# Side-chain swaps in a nanobody designed against VraR

Target, the response regulator protein VraR from Mobiluncus: MRIGLVDDDGMVRRLLVDTLGREPDIDIVWDVDSGEAALEAFKSGPVEILLLDLQMPGMDGIETITEFQRRDEPPLIVVVSALTTLDKVRAAFRAGVVGFFMKEDDAGLIAQSLRRALRGELVFSPKCSQVVVARLTGLAADVAEGEEDVKSHGILSERELQVVRLVAEALENKQIASELDISVATVKKHVQSIMNKLGAKNRAGIVAEAFRAGLLQ

Starting binder, a 123-residue nanobody (VHH): QVQLQESGGGLVQAGGSLRLSCTASGRTFRINAMGWFRQAPGKEREFVATVQWIGGITDYADSVKGRFTISRDNAKNTVYLQMNSLKPEDTAVYYCAAALIYLTTDPKDYNYWGQGTQVTVSS

Predicted starting complex, target first:
């Protein structure tokens, strides 16, 4: 797989080049220290995956992601970050990144996750998964509280997310109803709504799509 | 690499209804929004409607609010545009589009486009 790296920290960039470059199927095509340099390098050296730090001087990471997404054949974009705010995590997802890792994550974990991303999986480090779930839940709550009524096709509601978590624990509808103190009919309604919202065809599909969307750990 | 296939265009009388559909194939896991744009002869391509792929948040051009409804079937990778109370000024080629960016009305943010389907509203 062909990879481009963007990070203004020369030590981090060198470490990632050395460690990922040992993988037999990884070719680090270029590594640069700014968003502007990455956009230029991509013109003559297209890559399948862009590994990008959000916090850079000059053109910021979100702007860089957005500019890449406007190319004819944009790379898969995966963030590798030291520390970030909840707003930056949300902005990165809204800009269409397919993965999130912390700079202290193991390079072997990153490499395996990049292989999964090429196969169509959204990929997150264990440390980022809880932040991602909290953000997606908060985003859905913000939408639901701000306005809306019924027609909201936003992210799953708090109750729907509770149902998804219990489905992932292999509870049957009667057990879910008992756990949440609601009727079995209400659970069935939630399960159908969740399948529609996630594009799942069955209960196993709910779990798979919820993990793909970063709603479960 | 995402491919989009529209269907459902045609000729309809003013006040009538039509439903467009668009199916996405390929690397569809990347899609964050799908929408519809239209282009009348001699005019620029204009935004019609968009839907966020996960979560289902929608947005509409003012000229179609209350008449058009966008919806999605994520299991089929398909988006629909229900067009009601059609007017002659709705006559255009309608393009399905998919974006990697969350909920946008700017055509520059849409990476993948269908071939277009003609909608003609006669008076």
């Amino acid at each position: 797989m062909r990879i481009g790296l963007v990070d203004d920290d020369g030590m981090v960039r060198r470490l990632l080049v050395d460690t990922l470059g040992r993988e037999p199927d990884i070719d680090i095509v270029w590594d640069v220290d700014s968003g502007e340099a990455a956009l230029e390098a991509f013109k003559s050296g297209p890559v399948e995956i862009l590994l990008l730090d959000l916090q850079m001087p000059g053109m910021d990471g979100i702007e860089t992601i957005t500019e890449f997404q406007r190319r004819d054949e944009p790379p898969l974009i995966v963030v590798v970050s030291a520390l970030t705010t909840l707003d930056k995590v949300r902005a990165a997802f809204r800009a269409g990144v397919v993965g999130f890792f912390m700079k202290e994550d193991d390079a072997g974990l990153i490499a395996q996750s990049l292989r999964r991303a090429l196969r169509g999986e959204l990929v997150f480090s264990p440390k980022c998964s809880q932040v991602v779930v909290a953000r997606l839940t908060g985003l859905a709550a913000d939408v639901a509280e701000g306005e809306e009524d019924v027609k909201s096709h936003g992210i799953l509601s708090e109750r729907e997310l509770q149902v998804v978590r219990l489905v992932a624990e292999a509870l049957e509808n009667k057990q879910i109803a008992s756990e949440l103190d609601i009727s079995v009919a209400t659970v069935k309604k939630h399960v159908q709504s969740i399948m529609n919202k996630l594009g799942a065809k069955n209960r196993a599909g709910i779990v798979a799509e919820a993990f793909r969307a970063g709603l479960l750990q | 690499q995402v491919q989009l296939q529209e269907s459902g265009g045609g000729l309809v009388q003013a006040g009538g209804s039509l439903r467009l559909s668009c199916t996405a194939s390929g690397r569809t896991f990347r899609i964050n929004a799908m929408g519809w744009f239209r282009q009348a002869p001699g005019k620029e391509r204009e935004f019609v409607a968009t839907v966020q792929w996960i979560g289902g948040i929608t947005d509409y051009a003012d000229s179609v609010k209350g008449r058009f409804t966008i919806s999605r079937d994520n299991a089929k990778n398909t988006v629909y545009l229900q067009m009601n109370s059609l007017k002659p000024e709705d006559t255009a080629v309608y393009y399905c589009a998919a974006a990697l960016i969350y909920l946008t009305t700017d055509p520059k943010d849409y990476n993948y486009w269908g071939q277009g389907t003609q909608v003609t509203v006669s008076s």

The site combines helices, which present target Q69, R70, F93, R94 and R212, with loops around target P74 and G120. It offers positive charges, exposed backbone and small nonpolar patches, and the nanobody initially approaches it through CDR1 and CDR3. Numbering is sequential along each chain rather than by an antibody scheme.

All structures and binding changes come from computation, not measurement. Each step applies one or more swaps to the running best, beginning with the starting design.

## 1. R27Y/F29N/N32H

All three swaps lie in CDR1. Binder F29 rests on target L76 and G120, while R27 grazes target L76 and L118, and N32 grazes target F93, R94 and G96. Owing to these swaps, the predicted complex weakens sharply.

No reliable pose emerges. Losing the nonpolar ring of F29 is a plausible cause, but the three effects cannot be separated.

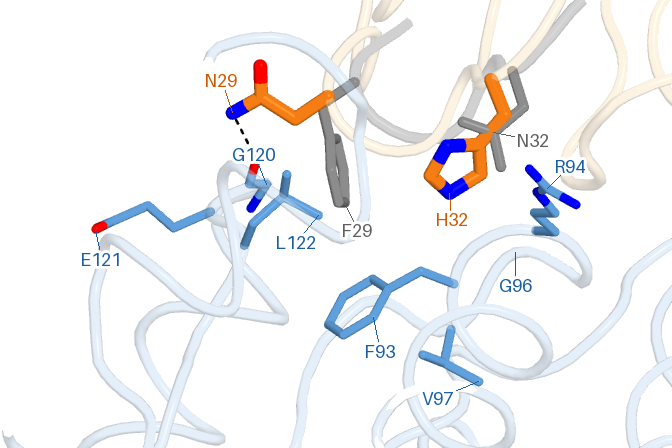
F29N and N32H near target F93, R94, G120 and L122, with old side chains in gray, new ones in orange and target residues in blue. The close-ups each come from a single predicted structure, whose polar contacts are dashed; only those that persist from model to model count as bonds in the text.

## 2. R30E

In CDR1, R30 hydrogen-bonds to the backbone of target P74 and P75 and lies against L76. From what the model says, R30E likely diminishes binding severely.

The nanobody can no longer be placed with confidence. Arginine donates hydrogen bonds to backbone carbonyls and glutamate cannot, so the swap probably removes an anchor.

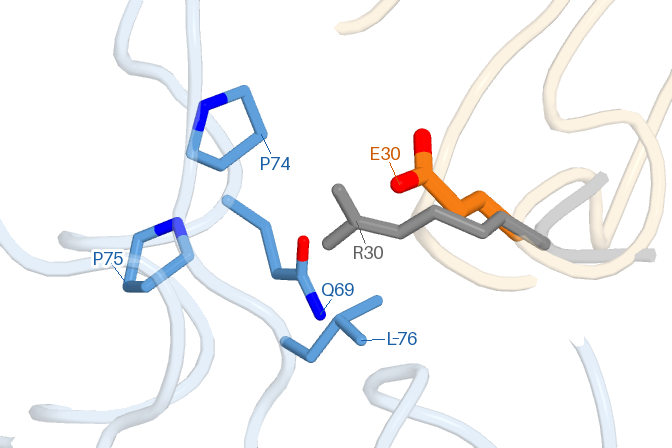
R30E beside target Q69, P74, P75 and L76.

## 3. N32Q

CDR1 residue N32 only brushes target F93, R94 and G96. Judged against the running best, the N32Q variant's predicted hold on the target is firmer, and the swap is carried forward.

Q32 hydrogen-bonds to the backbone of target F93 and R94 and packs against R94 and R212. The pose shifts, with binder F29 trading target L76 for L122. One extra methylene apparently brings the amide within comfortable reach of the backbone.

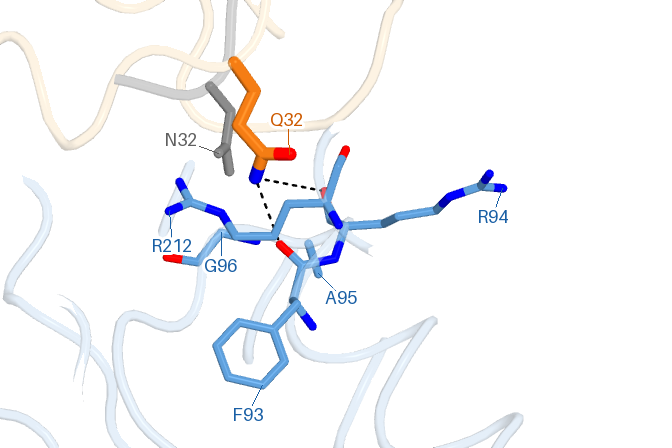
N32Q with target F93, R94, G96 and R212.

## 4. F29I/D106E/K108D

Binder F29 now covers target V98, G120, E121 and L122. In CDR3, D106 has no lasting contact and K108 skims target R70. The modelled interaction made by this variant loses much strength against the running best.

I29 retains only target G120, and neither E106 nor D108 makes steady contact. The smaller side chain at 29 probably leaves the patch underfilled, although the other swaps may contribute.

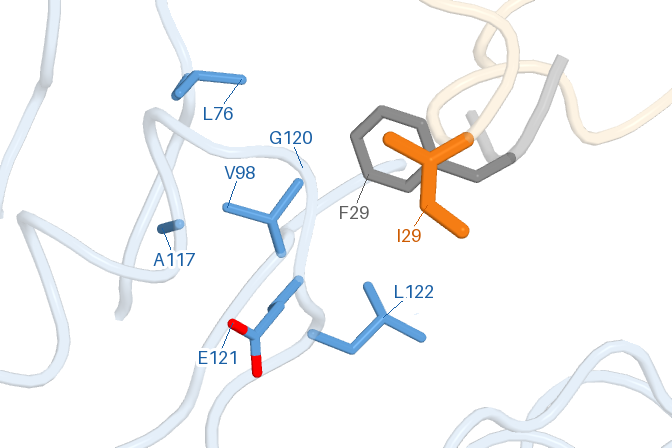
F29I with target V98, G120, E121 and L122.

## 5. D109N

D109 in CDR3 forms a salt bridge with target R70. With D109N, the predicted complex stays about as strong as before, and the swap is not adopted.

N109 hydrogen-bonds to the same arginine, suggesting that a neutral polar partner can stand in for the charge.

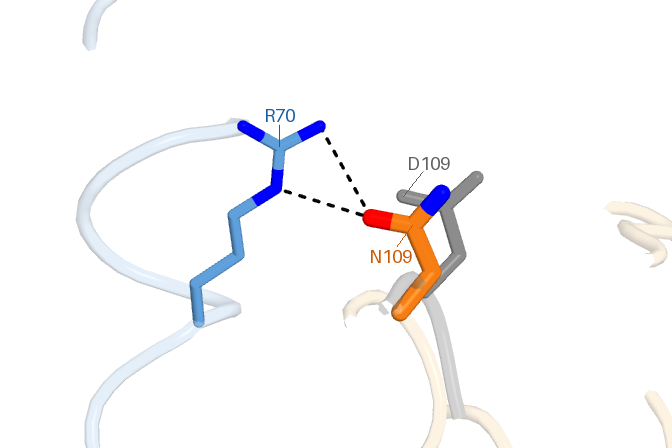
D109N next to target R70.

## 6. I57D/L100Y/D106Y

In CDR3, L100 leans on target P74, while D106, like I57 in CDR2, has no persistent contact. According to the model, these swaps likely enhance binding, and all three are kept.

Y100 spans target Q69 and P74, and binder R30 gains a hydrogen bond to Q69, although binder F29 slips off target V98 and L122. D57 and Y106 make no steady contact. The broader ring at 100 is the likeliest contributor, but this step does not isolate it.

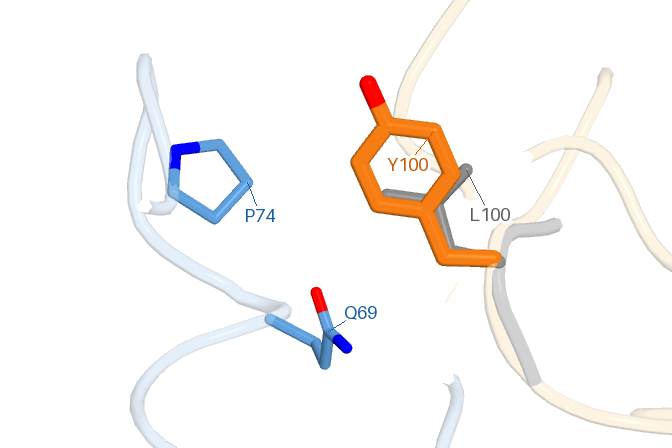
L100Y against target Q69 and P74.

## 7. K108P

K108 in CDR3 lies against target R70, putting two positive charges close together. Compared with the running best, the K108P variant's computed hold is firmer, and it becomes the new running best.

P108 hardly meets target R70, against which binder Y106 now settles. Binder F29 regains target L122, and I54 in CDR2 reaches target L198. Relief of charge repulsion probably helps, and proline may also steady the loop.

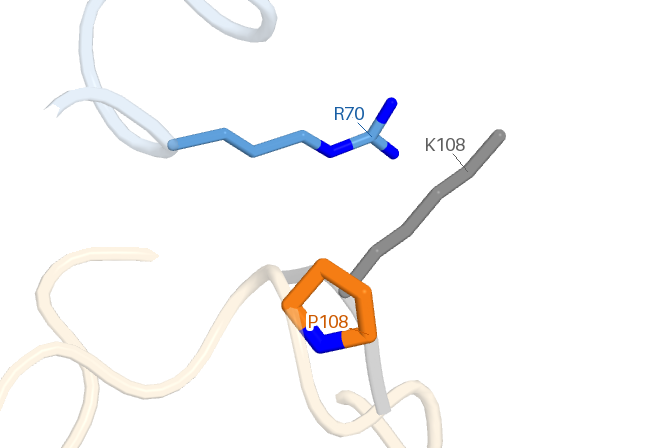
K108P beside target R70.

## 8. I101F

CDR3 residue I101 sits among target T66, Q69 and A95. The interaction made by the I101F variant is predicted to lose strength against the running best.

F101 keeps these neighbors and adds target R70, so the contacts alone do not explain the loss. A rigid ring may fit this space less well than a branched chain.

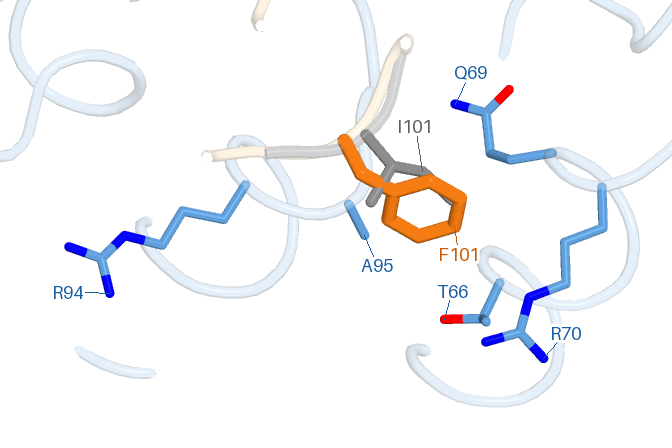
I101F among target T66, Q69, R70 and A95.

## 9. Q32E

Binder Q32 bonds to the backbone of target F93 and R94 and lies along R94 and R212. Owing to Q32E, the modelled complex weakens greatly.

E32 forms a salt bridge with target R212, but loses the backbone bonds and sits near the like charge of target E209. As the two side chains are similar in size, the missing hydrogen-bond donor and the repulsion probably outweigh the new ion pair.

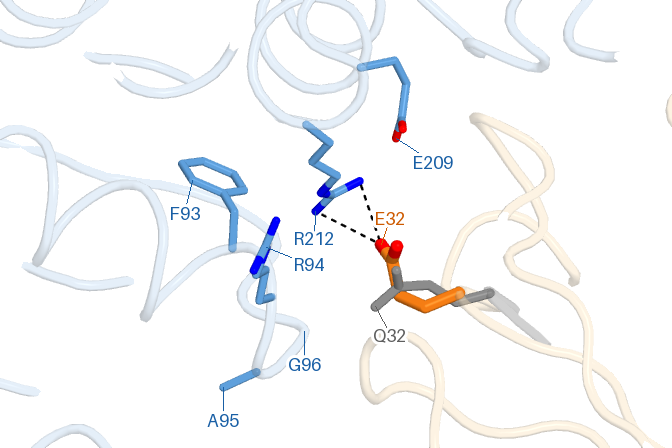
Q32E with target F93, R94, E209 and R212.

## 10. Y100Q

Binder Y100 lies across target Q69 and P74. The model indicates that Y100Q likely diminishes binding substantially.

Q100 makes only glancing contacts, while binder F29 loses target L122 and binder I101 loses target T66. A flexible polar chain seems unable to replace the ring's packing surface.

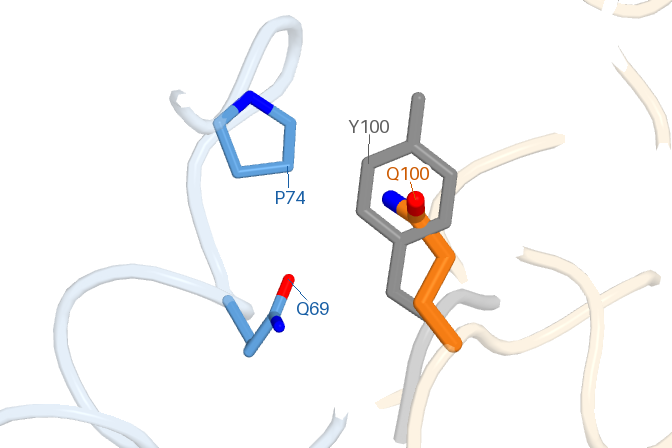
Y100Q beside target Q69 and P74.

## 11. R27G/Y102F/P108L

Binder R27 now hydrogen-bonds to the backbone of target L118. In CDR3, Y102 packs against target R94 and shares a backbone-to-backbone hydrogen bond with it, while P108 grazes target R70. Judged against the running best, this variant's predicted hold is far looser.

There is no trustworthy pose to interpret. Glycine removes a bonding side chain, phenylalanine lacks the hydroxyl and leucine frees the backbone that proline constrained, and any of these could matter.

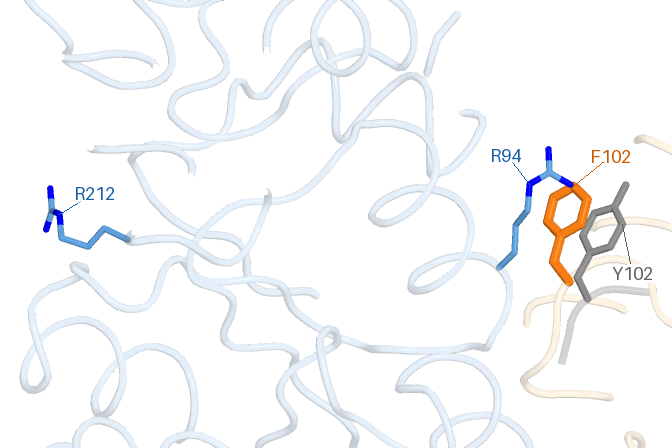
Y102F near target R94 and R212.

## 12. Y100F/Y102T/Y106H

These CDR3 tyrosines all touch the target: Y100 at Q69 and P74, Y102 at R94, and Y106 at R70. The variant's computed interaction loses a great deal of strength against the running best.

F100 and T102 preserve their contacts, but H106 lets go of target R70. Binder Q32 loses its bond to target R94 and its packing with R212, and binder F29 moves from target L122 to L76. The cost appears to spread into CDR1 and cannot be assigned to one swap.

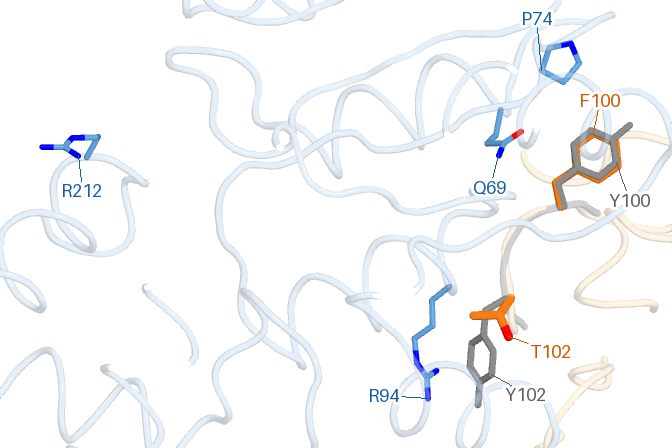
Y100F and Y102T with target Q69, P74, R94 and R212.

## 13. Y102D

Binder Y102 meets target R94 through both packing and a backbone hydrogen bond. Owing to Y102D, the complex is expected to weaken.

D102 keeps both contacts but forms no salt bridge, and binder F29 loses target L122. The ring may help seat the nanobody in a way that the backbone bond alone does not.

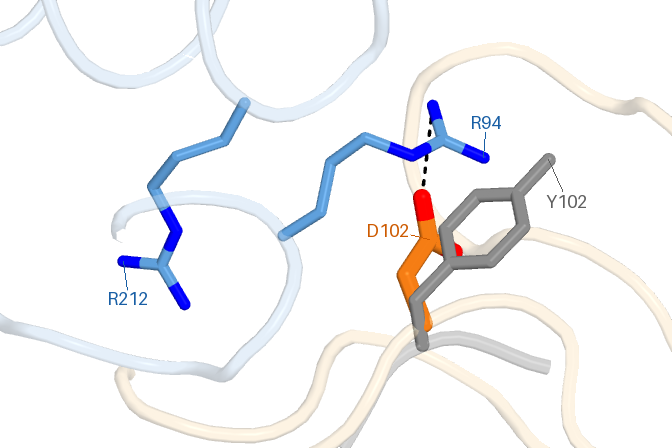
Y102D near target R94 and R212.

## 14. G55N

G55 in CDR2 lightly touches target H153 and A213. From what the model says, G55N likely has little effect on binding, and glycine stays.

N55 rests on target A213 and bonds to its backbone. Binder I31 gains a backbone hydrogen bond to target R212, while binder I101 loses target T66. These changes may roughly cancel.

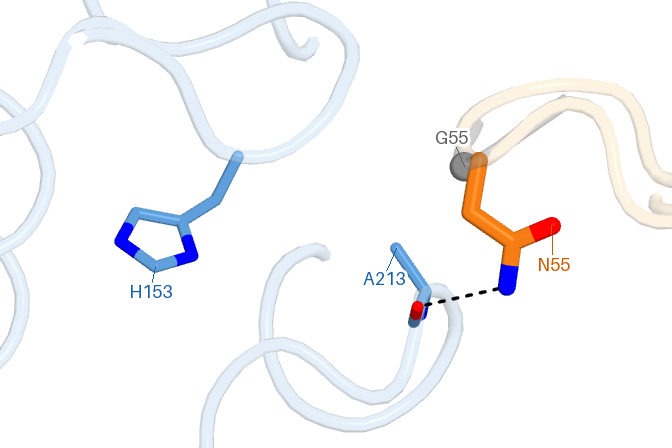
G55N with target H153 and A213.

## 15. Y102M

The swap again replaces binder Y102, the packing and backbone partner of target R94. Relative to the running best, the Y102M variant's modelled hold is much looser.

M102 preserves the local contacts, yet binder F29 leaves target L122, binder I54 leaves target L198, and binder Q32 loses its bond to target R94. This again suggests that tyrosine supports the wider pose, and the broader disruption may be why methionine fares worse than aspartate.

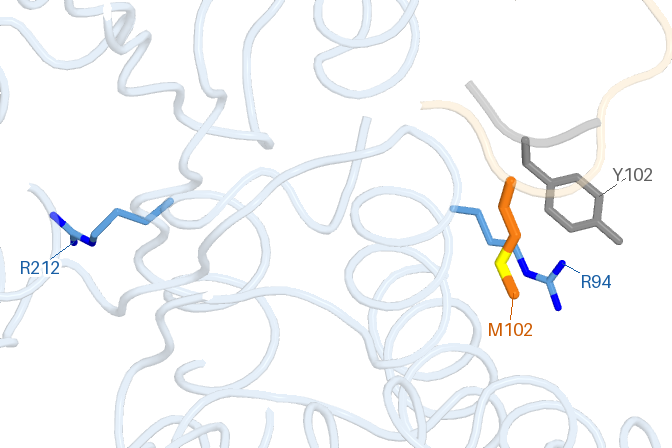
Y102M near target R94 and R212.

## 16. Q32N/Y106E/D109E

Binder Q32 engages target F93, R94 and R212, while Y106 packs against target R70 and D109 pairs with its charge. The predicted interaction made by this variant falls far below the strength of the running best.

N32 keeps only the backbone bond to target F93, and E106 has no stable contact. E109 retains the salt bridge and adds packing with target R70, so the swaps at 32 and 106 are the likelier causes.

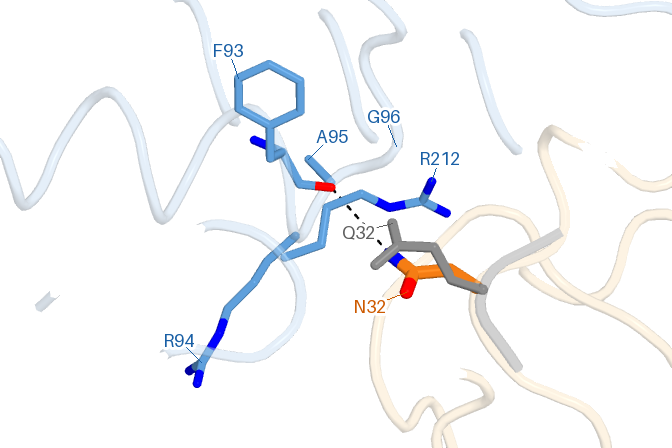
Q32N with target F93, R94, A95 and R212.

## 17. Q32N

This step changes only binder Q32, which bonds to the backbone of target F93 and R94 and packs against R94 and R212. Owing to Q32N, the computed complex weakens.

N32 hydrogen-bonds to target R212 instead of that backbone, supporting the inference that glutamine's length matters. The loss is smaller than in step 16, suggesting that the other swaps there carry an added cost.

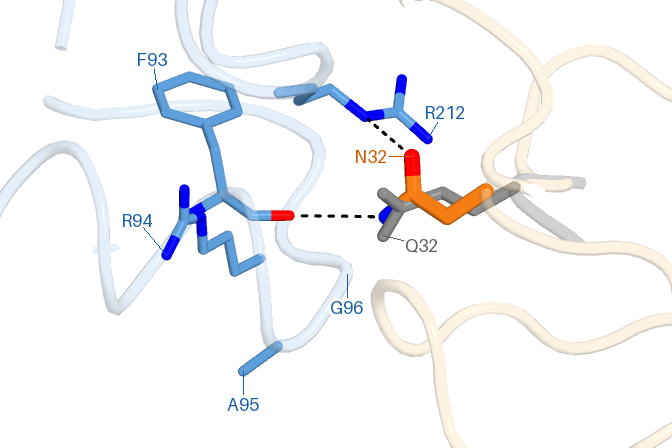
Q32N with target F93, R94, G96 and R212.

## The final design and what the target favors

The best design overall carries N32Q/I57D/L100Y/D106Y/K108P and is predicted to bind far better than the start: QVQLQESGGGLVQAGGSLRLSCTASGRTFRIQAMGWFRQAPGKEREFVATVQWIGGDTDYADSVKGRFTISRDNAKNTVYLQMNSLKPEDTAVYYCAAAYIYLTTYPPDYNYWGQGTQVTVSS

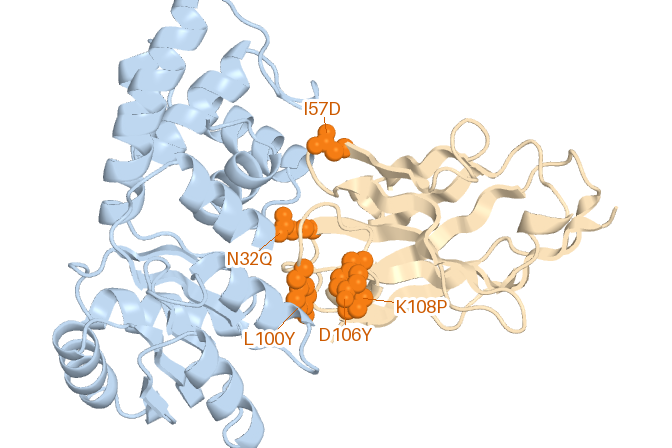
The whole final complex, with the target in pale blue, the binder in pale orange and side chains that differ from the start as orange spheres.

In CDR1, the predictions favor long hydrogen-bond donors that reach the target backbone: arginine at 30 for target P74 and P75, and glutamine at 32 for target F93 and R94. Binder F29 covers the patch around target V98 and L122, and binder R27 bonds to target L118, though neither is tested alone.

In CDR3, they favor tyrosine at 100 over target Q69 and P74, isoleucine at 101 beside target T66 and A95, and tyrosine at 102 against target R94. Around target R70, the preferred binder has a hydrogen-bond acceptor at 109, proline rather than lysine at 108 and, less certainly, tyrosine at 106. CDR2 adds packing through I54, while D57 has no evident role.

The predictions disfavor glutamate at binder positions 30 and 32, a shorter amide at 32, glutamine at 100, phenylalanine at 101, loss of the ring at 102, and positive charge beside target R70. Although the site is rich in arginine, the modelled interface gains more from backbone hydrogen bonds and well-fitted packing than from added negative charge.